# Designing a minibinder against a Roseobacter RelE/StbE toxin

The target is a type II toxin-antitoxin system mRNA interferase toxin, RelE/StbE family, from an unclassified Roseobacter.

Target sequence: MWTNQAARDLEDIHSFLEPRDPQAAARIIQRLARIAKDVLEVAPDAGRPGRVEGTRELVVTRTPYIIAYEVDRDDVRIVSVIHSRRVWPEAF

Starting binder: SSRSSRRLARLMEEELDELERLIERLERALERRAKKKKKKGEKVDFDDLKDEFEDLFNDDGDNPDVRRVYSALRNFFRLLRMMIELQEREEQ

Predicted starting complex, target first:
């Protein structure tokens, strides 16, 4: 399940990358969305405890991005997609 | 409502599968072009290949596979927004 913020983050990532490298932009969006679905549905605890309280973080390999998500009774809620070198917010 | 969410999730997965196939096909086509240049004894100029790749993703190329990549991305983002709107309505 995706939040509005997570969807906006994906759109922002695509908009940032697309003028610089359109193929990489498409591949990164496809990979982020695929990993979020395929990994977190099967293993909600695959990520590490997140920097924001109540969240977990999944590092998406071969990209500089991290998926921040919450788990409630095995339900996964993707709250943000953040570049690994950005300053994290105090809350999502 | 849960049937609607599963249908949207399946449609989104189909767009991600299409993106993966199209991107891989475009990459293989560029790799074959590089191999043909190498077999003919021509230098593979990475700046020229990068420019060709960028042209494929700009309208100058008019490549139907590139058009399908952009359509699939647009569809994916539209479906993502539809799923979020459905989830918000069900929470109210």

Every structure and effect described here is predicted, and none rests on measured binding.

## Step 1: Glu27 to Met, Phe57 to Thr, Ile84 to Asn

Q: Do these replacements make the binder weaker?

A: Yes, far weaker by prediction, with no reliable placement on the target. Glu27 originally hydrogen-bonds to the target's Gln23 and forms a salt bridge with its Arg27, which methionine cannot do. Phe57 covers target Pro22 and Gln23, and Ile84 covers target Trp2, Thr3 and Asn4, so their polar substitutes may also cost packing.

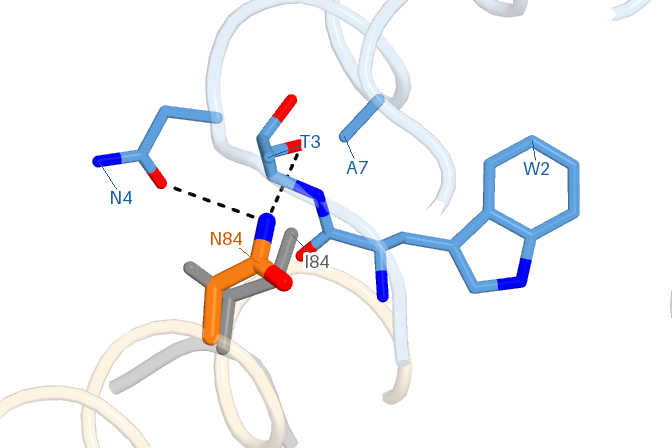
Ile84 to Asn near target Trp2, Thr3, Asn4 and Ala7, with the old side chain gray, the new orange and target residues blue. The close-ups each come from a single predicted structure, whose polar contacts are dashed; the text goes by what most predictions agree on, which may be fewer bonds.

## Step 2: Ile23 to Glu, Phe77 to Leu

Q: Keep or toss, binding-wise?

A: Toss; predicted binding worsens greatly, and the pose becomes uncertain. Ile23 lies against the target's Gln23, Ala26 and Arg27, and Phe77 against its Leu10, Glu11, His14 and Ile29. One hydrophobic contact gains a charge while another shrinks, and their effects cannot be separated here.

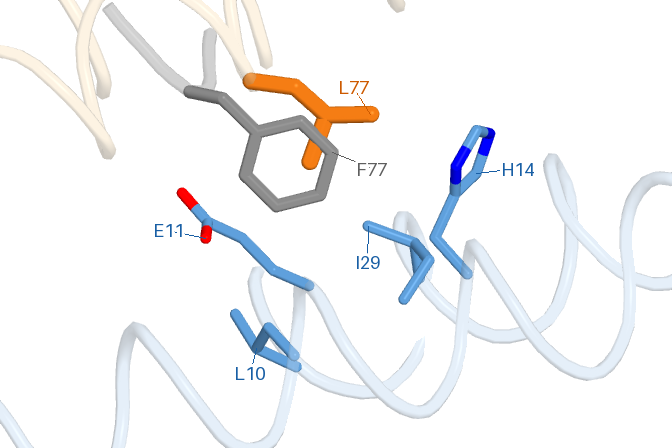
Phe77 to Leu beside target Leu10, Glu11, His14 and Ile29.

## Step 3: Val69 to Met, Leu73 to Val, Phe77 to Leu

Q: Is this variant predicted to bind more strongly?

A: Yes, and it becomes the running best with all three replacements. In the binder's third helix, Val69 only grazes the target's Ala26, whereas the longer Met69 reaches its Pro22, Gln23 and Ala26. Val73 keeps target His14 and Ala26 but releases Ile29, and Leu77 keeps only target Leu10 and Glu11. Redistributing bulk may seat the helix better, though no single replacement can take the credit.

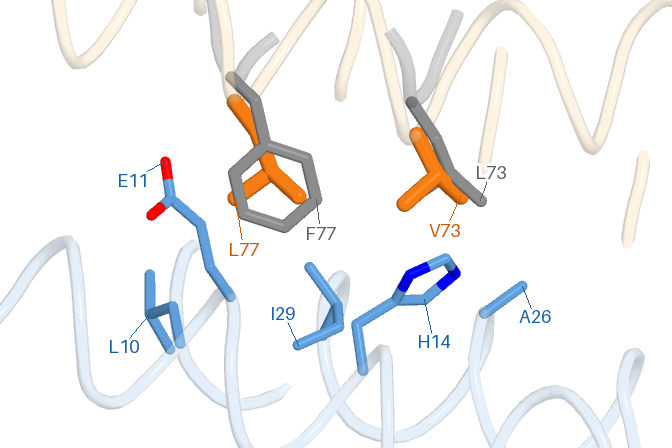
Phe77 to Leu and Leu73 to Val with target Leu10, Glu11, His14, Ala26 and Ile29.

## Step 4: Glu13 to Pro, Lys50 to Arg, Leu77 to Ile

Q: This variant and the running best bind about equally: true or false?

A: False; it is predicted to bind far worse, with no dependable pose. Proline cannot reproduce Glu13's salt bridges to the target's Arg34 and Lys37, and probably distorts the first helix. The other replacements are chemically milder, although Lys50 hydrogen-bonds to target Arg20's backbone and Leu77 is a packing residue.

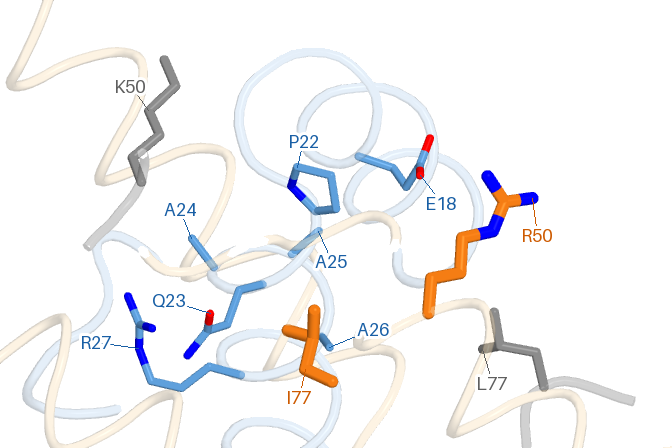
Leu77 to Ile and Lys50 to Arg, overlaid on the earlier pose, with target Glu18 and Pro22 through Arg27.

## Step 5: Lys50 to Glu, Tyr70 to Val, Leu80 to Met

Q: Does this combination improve binding, or is it a liability?

A: Neither; it is predicted to be neutral, and the running best stands. Glu50 gives up lysine's contacts with the target's Arg20 and Asp21, and Val70 keeps target Glu18 but loses Pro22. Met80 adds target Leu10 to Trp2 and Ala7. Either the lost contacts matter little or the added packing offsets them.

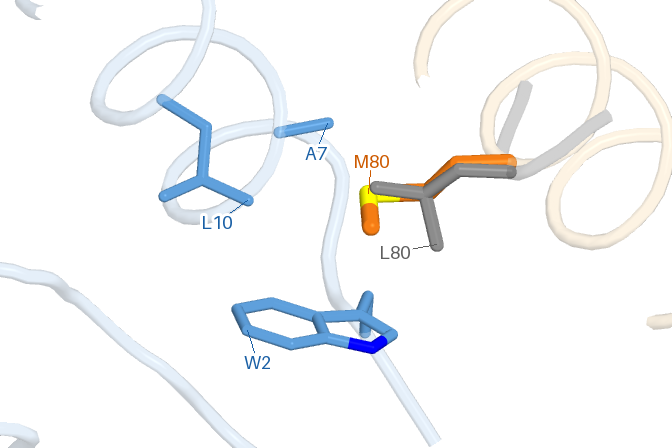
Leu80 to Met beside target Trp2, Ala7 and Leu10.

## Step 6: Glu13 to Asp, Phe53 to Met, Ile84 to Val

Q: Might these replacements weaken binding?

A: Not weaker, just about equivalent in the prediction, so none is carried forward. The shorter Asp13 retains the salt bridge to the target's Arg34 but not to Lys37. Met53 trades target Pro22 for Asp21, and Val84 adds target Thr3 to Trp2 and Asn4. Each preserves its position's acidic or hydrophobic character, which may explain the tolerance.

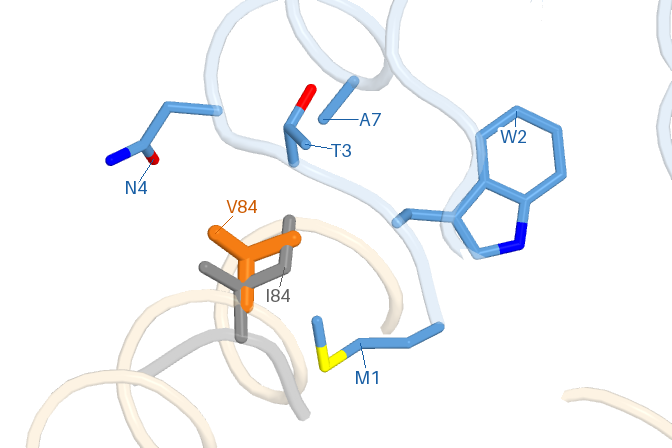
Ile84 to Val near target Met1, Trp2, Thr3, Asn4 and Ala7.

## Step 7: Leu19 to Ser, Glu27 to Leu, Leu80 to Met

Q: For binding, is this one to keep or toss?

A: Toss; computed binding falls sharply. Ser19 scarcely reaches the target's Gln30, which leucine covers, and Leu27 loses glutamate's links to target Gln23 and Arg27. The binder's Ile23 also slips off target Ala26 and Arg27. Met80 again reaches target Leu10, as in the neutral step 5, so suspicion falls on the first helix.

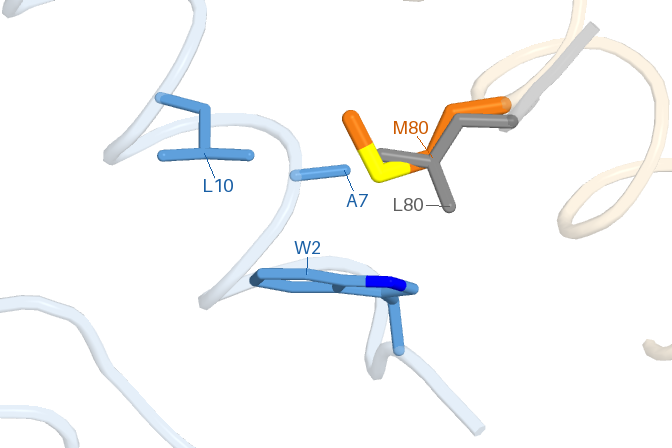
Leu80 to Met with target Trp2, Ala7 and Leu10.

## Step 8: Glu13 to Gln, Glu27 to Ser, Val73 to Ile

Q: Is stronger binding predicted for this variant?

A: No, it is predicted to be much weaker. Gln13 still touches the target's Lys37 and Ser27 still hydrogen-bonds to its Gln23, but their predecessors' salt bridges to target Arg34, Lys37 and Arg27 vanish. Ile73 meets target His14 and Ala26 just as valine does. Losing negative charge opposite this basic surface is the likelier cause.

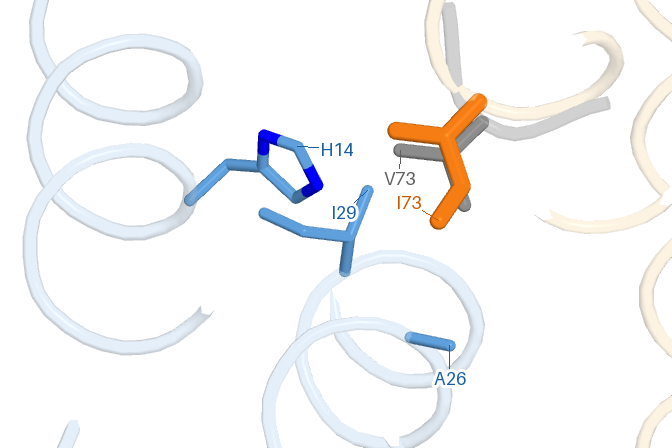
Val73 to Ile near target His14, Ala26 and Ile29.

## Step 9: Ile23 to Glu, Arg32 to Glu

Q: True or false: this variant binds about as well as the running best?

A: False; its predicted binding is worse. Glu23 stays against the target's Arg27 without forming a salt bridge, and loses isoleucine's contact with target Ala26. Binder position 32 has no lasting target contact either way. A nearby arginine apparently does not make a hydrophobic site suitable for an acid.

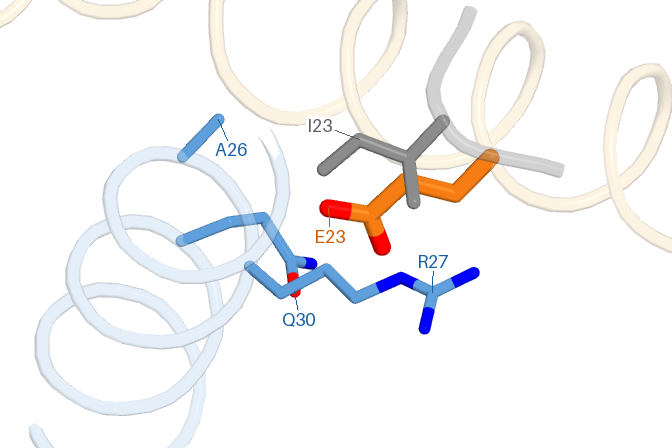
Ile23 to Glu beside target Ala26, Arg27 and Gln30.

## Step 10: Leu19 to Glu, Glu27 to Val, Arg81 to Asn

Q: Are these replacements an improvement or a liability?

A: A severe predicted liability, leaving no trustworthy pose. In the running best, Arg81 forms a salt bridge with the target's Glu11 and a hydrogen bond with its Asn4, though it also sits near the like-charged target Arg8. Asparagine is short and neutral. Leu19's hydrophobic surface and Glu27's charge go too, so the blame cannot be apportioned.

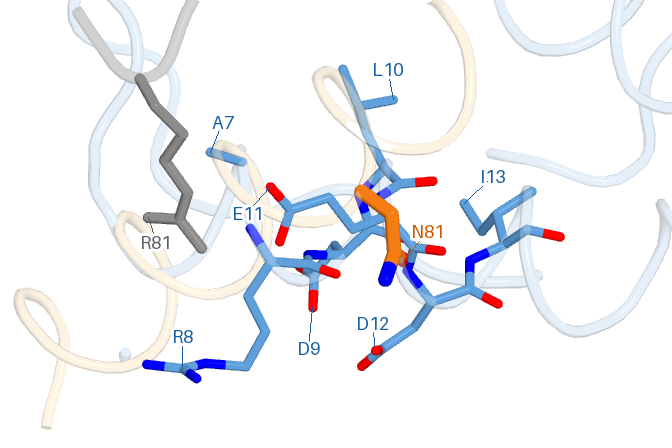
Arg81 to Asn, overlaid on the earlier pose, with target Ala7 through Ile13.

## Step 11: Leu19 to Arg, Glu20 to Pro, Gln87 to Phe

Q: Would this make a weaker binder?

A: Yes, much weaker by prediction, and the model cannot settle on a placement. Glu20 only brushes the target's Gln30 and Arg34, but proline there probably disrupts the first helix. Arg19 brings positive charge toward an already basic surface, while Phe87 adds bulk where glutamine touches target Met1.

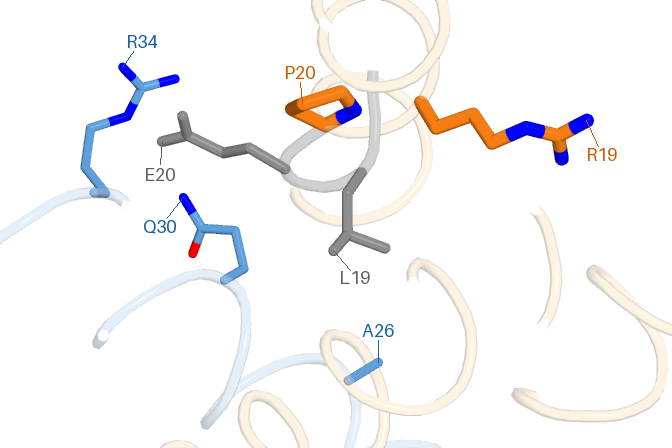
Leu19 to Arg and Glu20 to Pro, overlaid on the earlier pose, with target Ala26, Gln30 and Arg34.

## Step 12: Ile23 to Glu, Gly61 to Pro

Q: Keep this pair or toss it?

A: Toss; predicted binding worsens. Where isoleucine rests on the target's Ala26 and Arg27, Glu23 only skims its Arg27 and Gln30. The binder's Glu27 also loses its salt bridge to target Arg27. Binder position 61 lies in a loop without persistent target contact, so Glu23, shared with steps 2 and 9, is the main suspect.

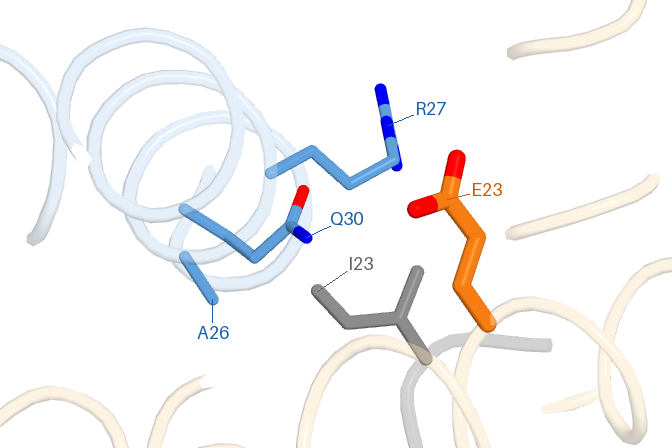
Ile23 to Glu with target Ala26, Arg27 and Gln30.

## Step 13: Glu27 to Asp, Leu80 to Lys

Q: Is this variant expected to bind more strongly?

A: No, far more weakly by prediction, with its position on the target unresolved. Lys80 puts a charge where leucine meets the target's Trp2 and Ala7, a nonpolar patch that accommodated methionine. Asp27 keeps its charge but may be too short to reach target Gln23 and Arg27.

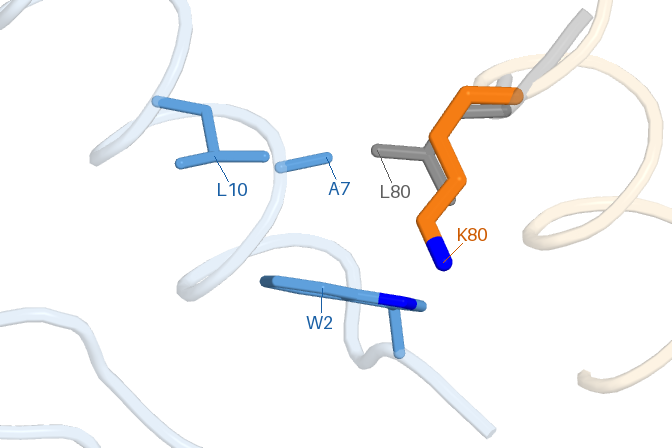
Leu80 to Lys, overlaid on the earlier pose, with target Trp2, Ala7 and Leu10.

## Step 14: Leu16 to Thr, Leu30 to His

Q: Binding stays about level with the running best: true or false?

A: False; computed binding is far worse. Leu16 nestles against the target's Gln30, Ala33 and Arg34, which the smaller threonine hardly reaches. His30 loses leucine's faint contact with target Gln23. Threonine also favors helices less than leucine, so both packing and helix stability may suffer.

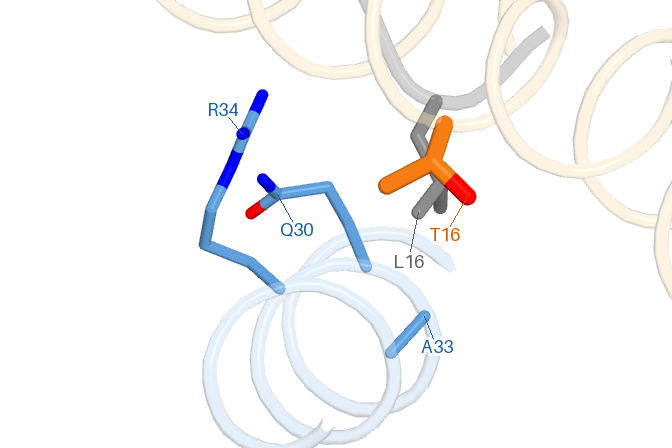
Leu16 to Thr beside target Gln30, Ala33 and Arg34.

## Step 15: Gly61 to Pro, Ile84 to Val

Q: Does this pair help binding or hinder it?

A: It improves predicted binding, and both replacements enter the running best. Val84 adds the target's Thr3 to Trp2 and Asn4, and the binder's Arg74 gains a salt bridge to target Glu18. Both gains also appear in the neutral step 6, so contacts alone do not explain the result. Pro61 stays clear of the target but may stiffen its loop.

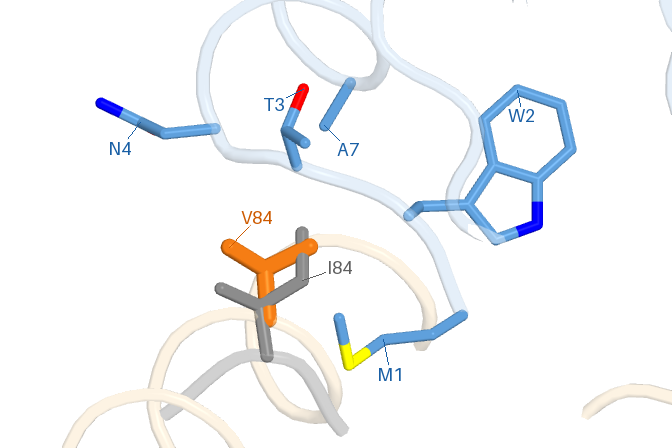
Ile84 to Val with target Met1, Trp2, Thr3, Asn4 and Ala7.

## Step 16: Leu19 to Met, Lys37 to Arg

Q: Is the binder any weaker after these replacements?

A: No, it is predicted to be equivalent, and the running best is unchanged. Met19 covers the target's Gln30 as leucine does, suggesting that either hydrophobic side chain serves. Binder position 37 remains positive and away from the interface.

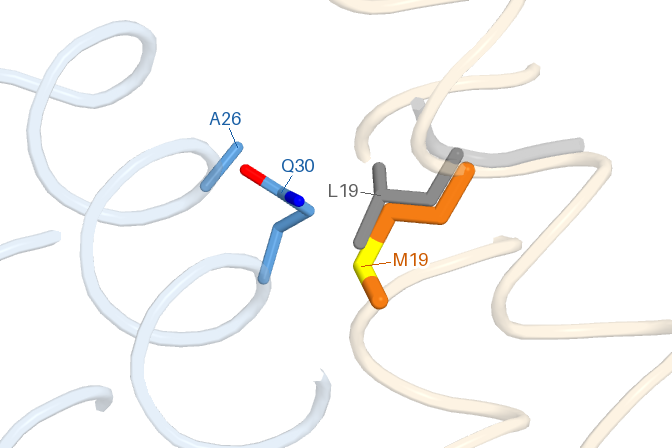
Leu19 to Met near target Ala26 and Gln30.

## Step 17: Lys50 to Asp, Val73 to Leu, Gln87 to Leu

Q: Keep or toss this combination?

A: Toss; predicted binding drops steeply, and no convincing pose emerges. Asp50 could repel the target's Asp21, although step 5 tolerated glutamate there. Leu73 restores the starting residue where valine now meets target His14, Ala26 and Ile29, and Leu87 removes a polar group beside target Met1. The contacts identify no clear culprit.

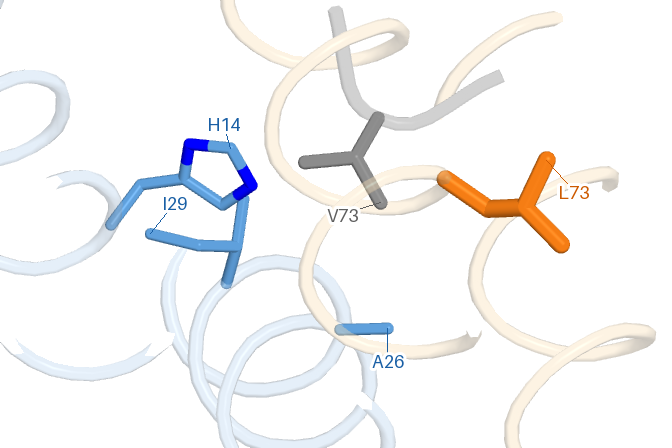
Val73 to Leu, overlaid on the earlier pose, with target His14, Ala26 and Ile29.

## Step 18: Leu30 to Asp, Arg74 to Asn

Q: Does the prediction show stronger binding?

A: No, predicted binding is weaker, so neither replacement stays. Asn74 loses arginine's salt bridge to the target's Glu18 and only grazes its His14. Asp30 loses leucine's packing on target Gln23, and the binder's Glu27 stops hydrogen-bonding to that residue. Either site could account for the decline.

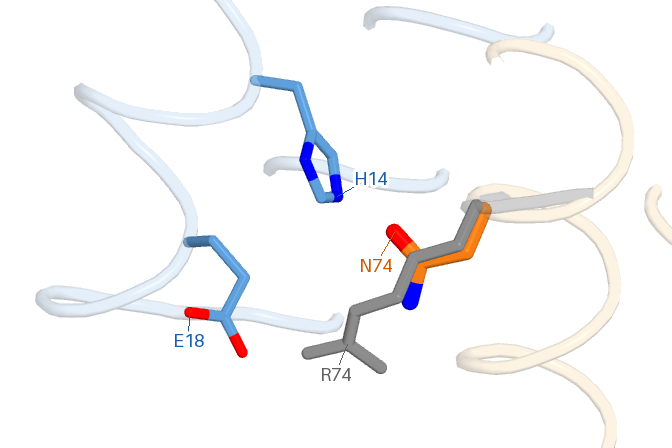
Arg74 to Asn near target His14 and Glu18.

## What this target wants from a binder

The overall best comes from step 15 and carries Pro61, Met69, Val73, Leu77 and Val84. It has a confidently modelled interface and is predicted to bind far better than the starting design.

Final binder: SSRSSRRLARLMEEELDELERLIERLERALERRAKKKKKKGEKVDFDDLKDEFEDLFNDDPDNPDVRRMYSAVRNFLRLLRMMVELQEREEQ

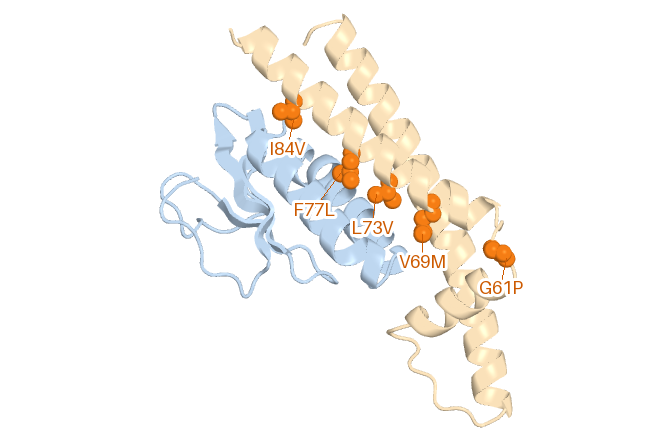
The final complex, with the target pale blue, the binder pale orange and side chains that differ from the start as orange spheres.

Along the binder's first helix, the predictions favor hydrophobic side chains at 16, 19, 23 and 30, against the target surface running from Gln23 to Arg34. Acids at binder positions 13, 17 and 20 pair with target Arg34. Glutamate looks preferable at binder position 27, beside target Gln23 and Arg27: every variant replacing it fares far worse, though always with other replacements present.

Along the third helix, they favor Met69 against target Pro22, Gln23 and Ala26, followed by moderately sized hydrophobic residues: Val73 against target His14, Ala26 and Ile29, Leu77 against target Leu10, and Leu80 and Val84 against target Trp2. The binder's Arg74 and Arg81 complement target Glu18 and Glu11.

The predictions argue against proline within the first helix, charged or small polar residues at packing sites such as binder positions 16, 19, 23 and 80, and stripping the charges that pair with the target. Because these replacements come in groups, the overall pattern is firmer than the verdict on any one residue.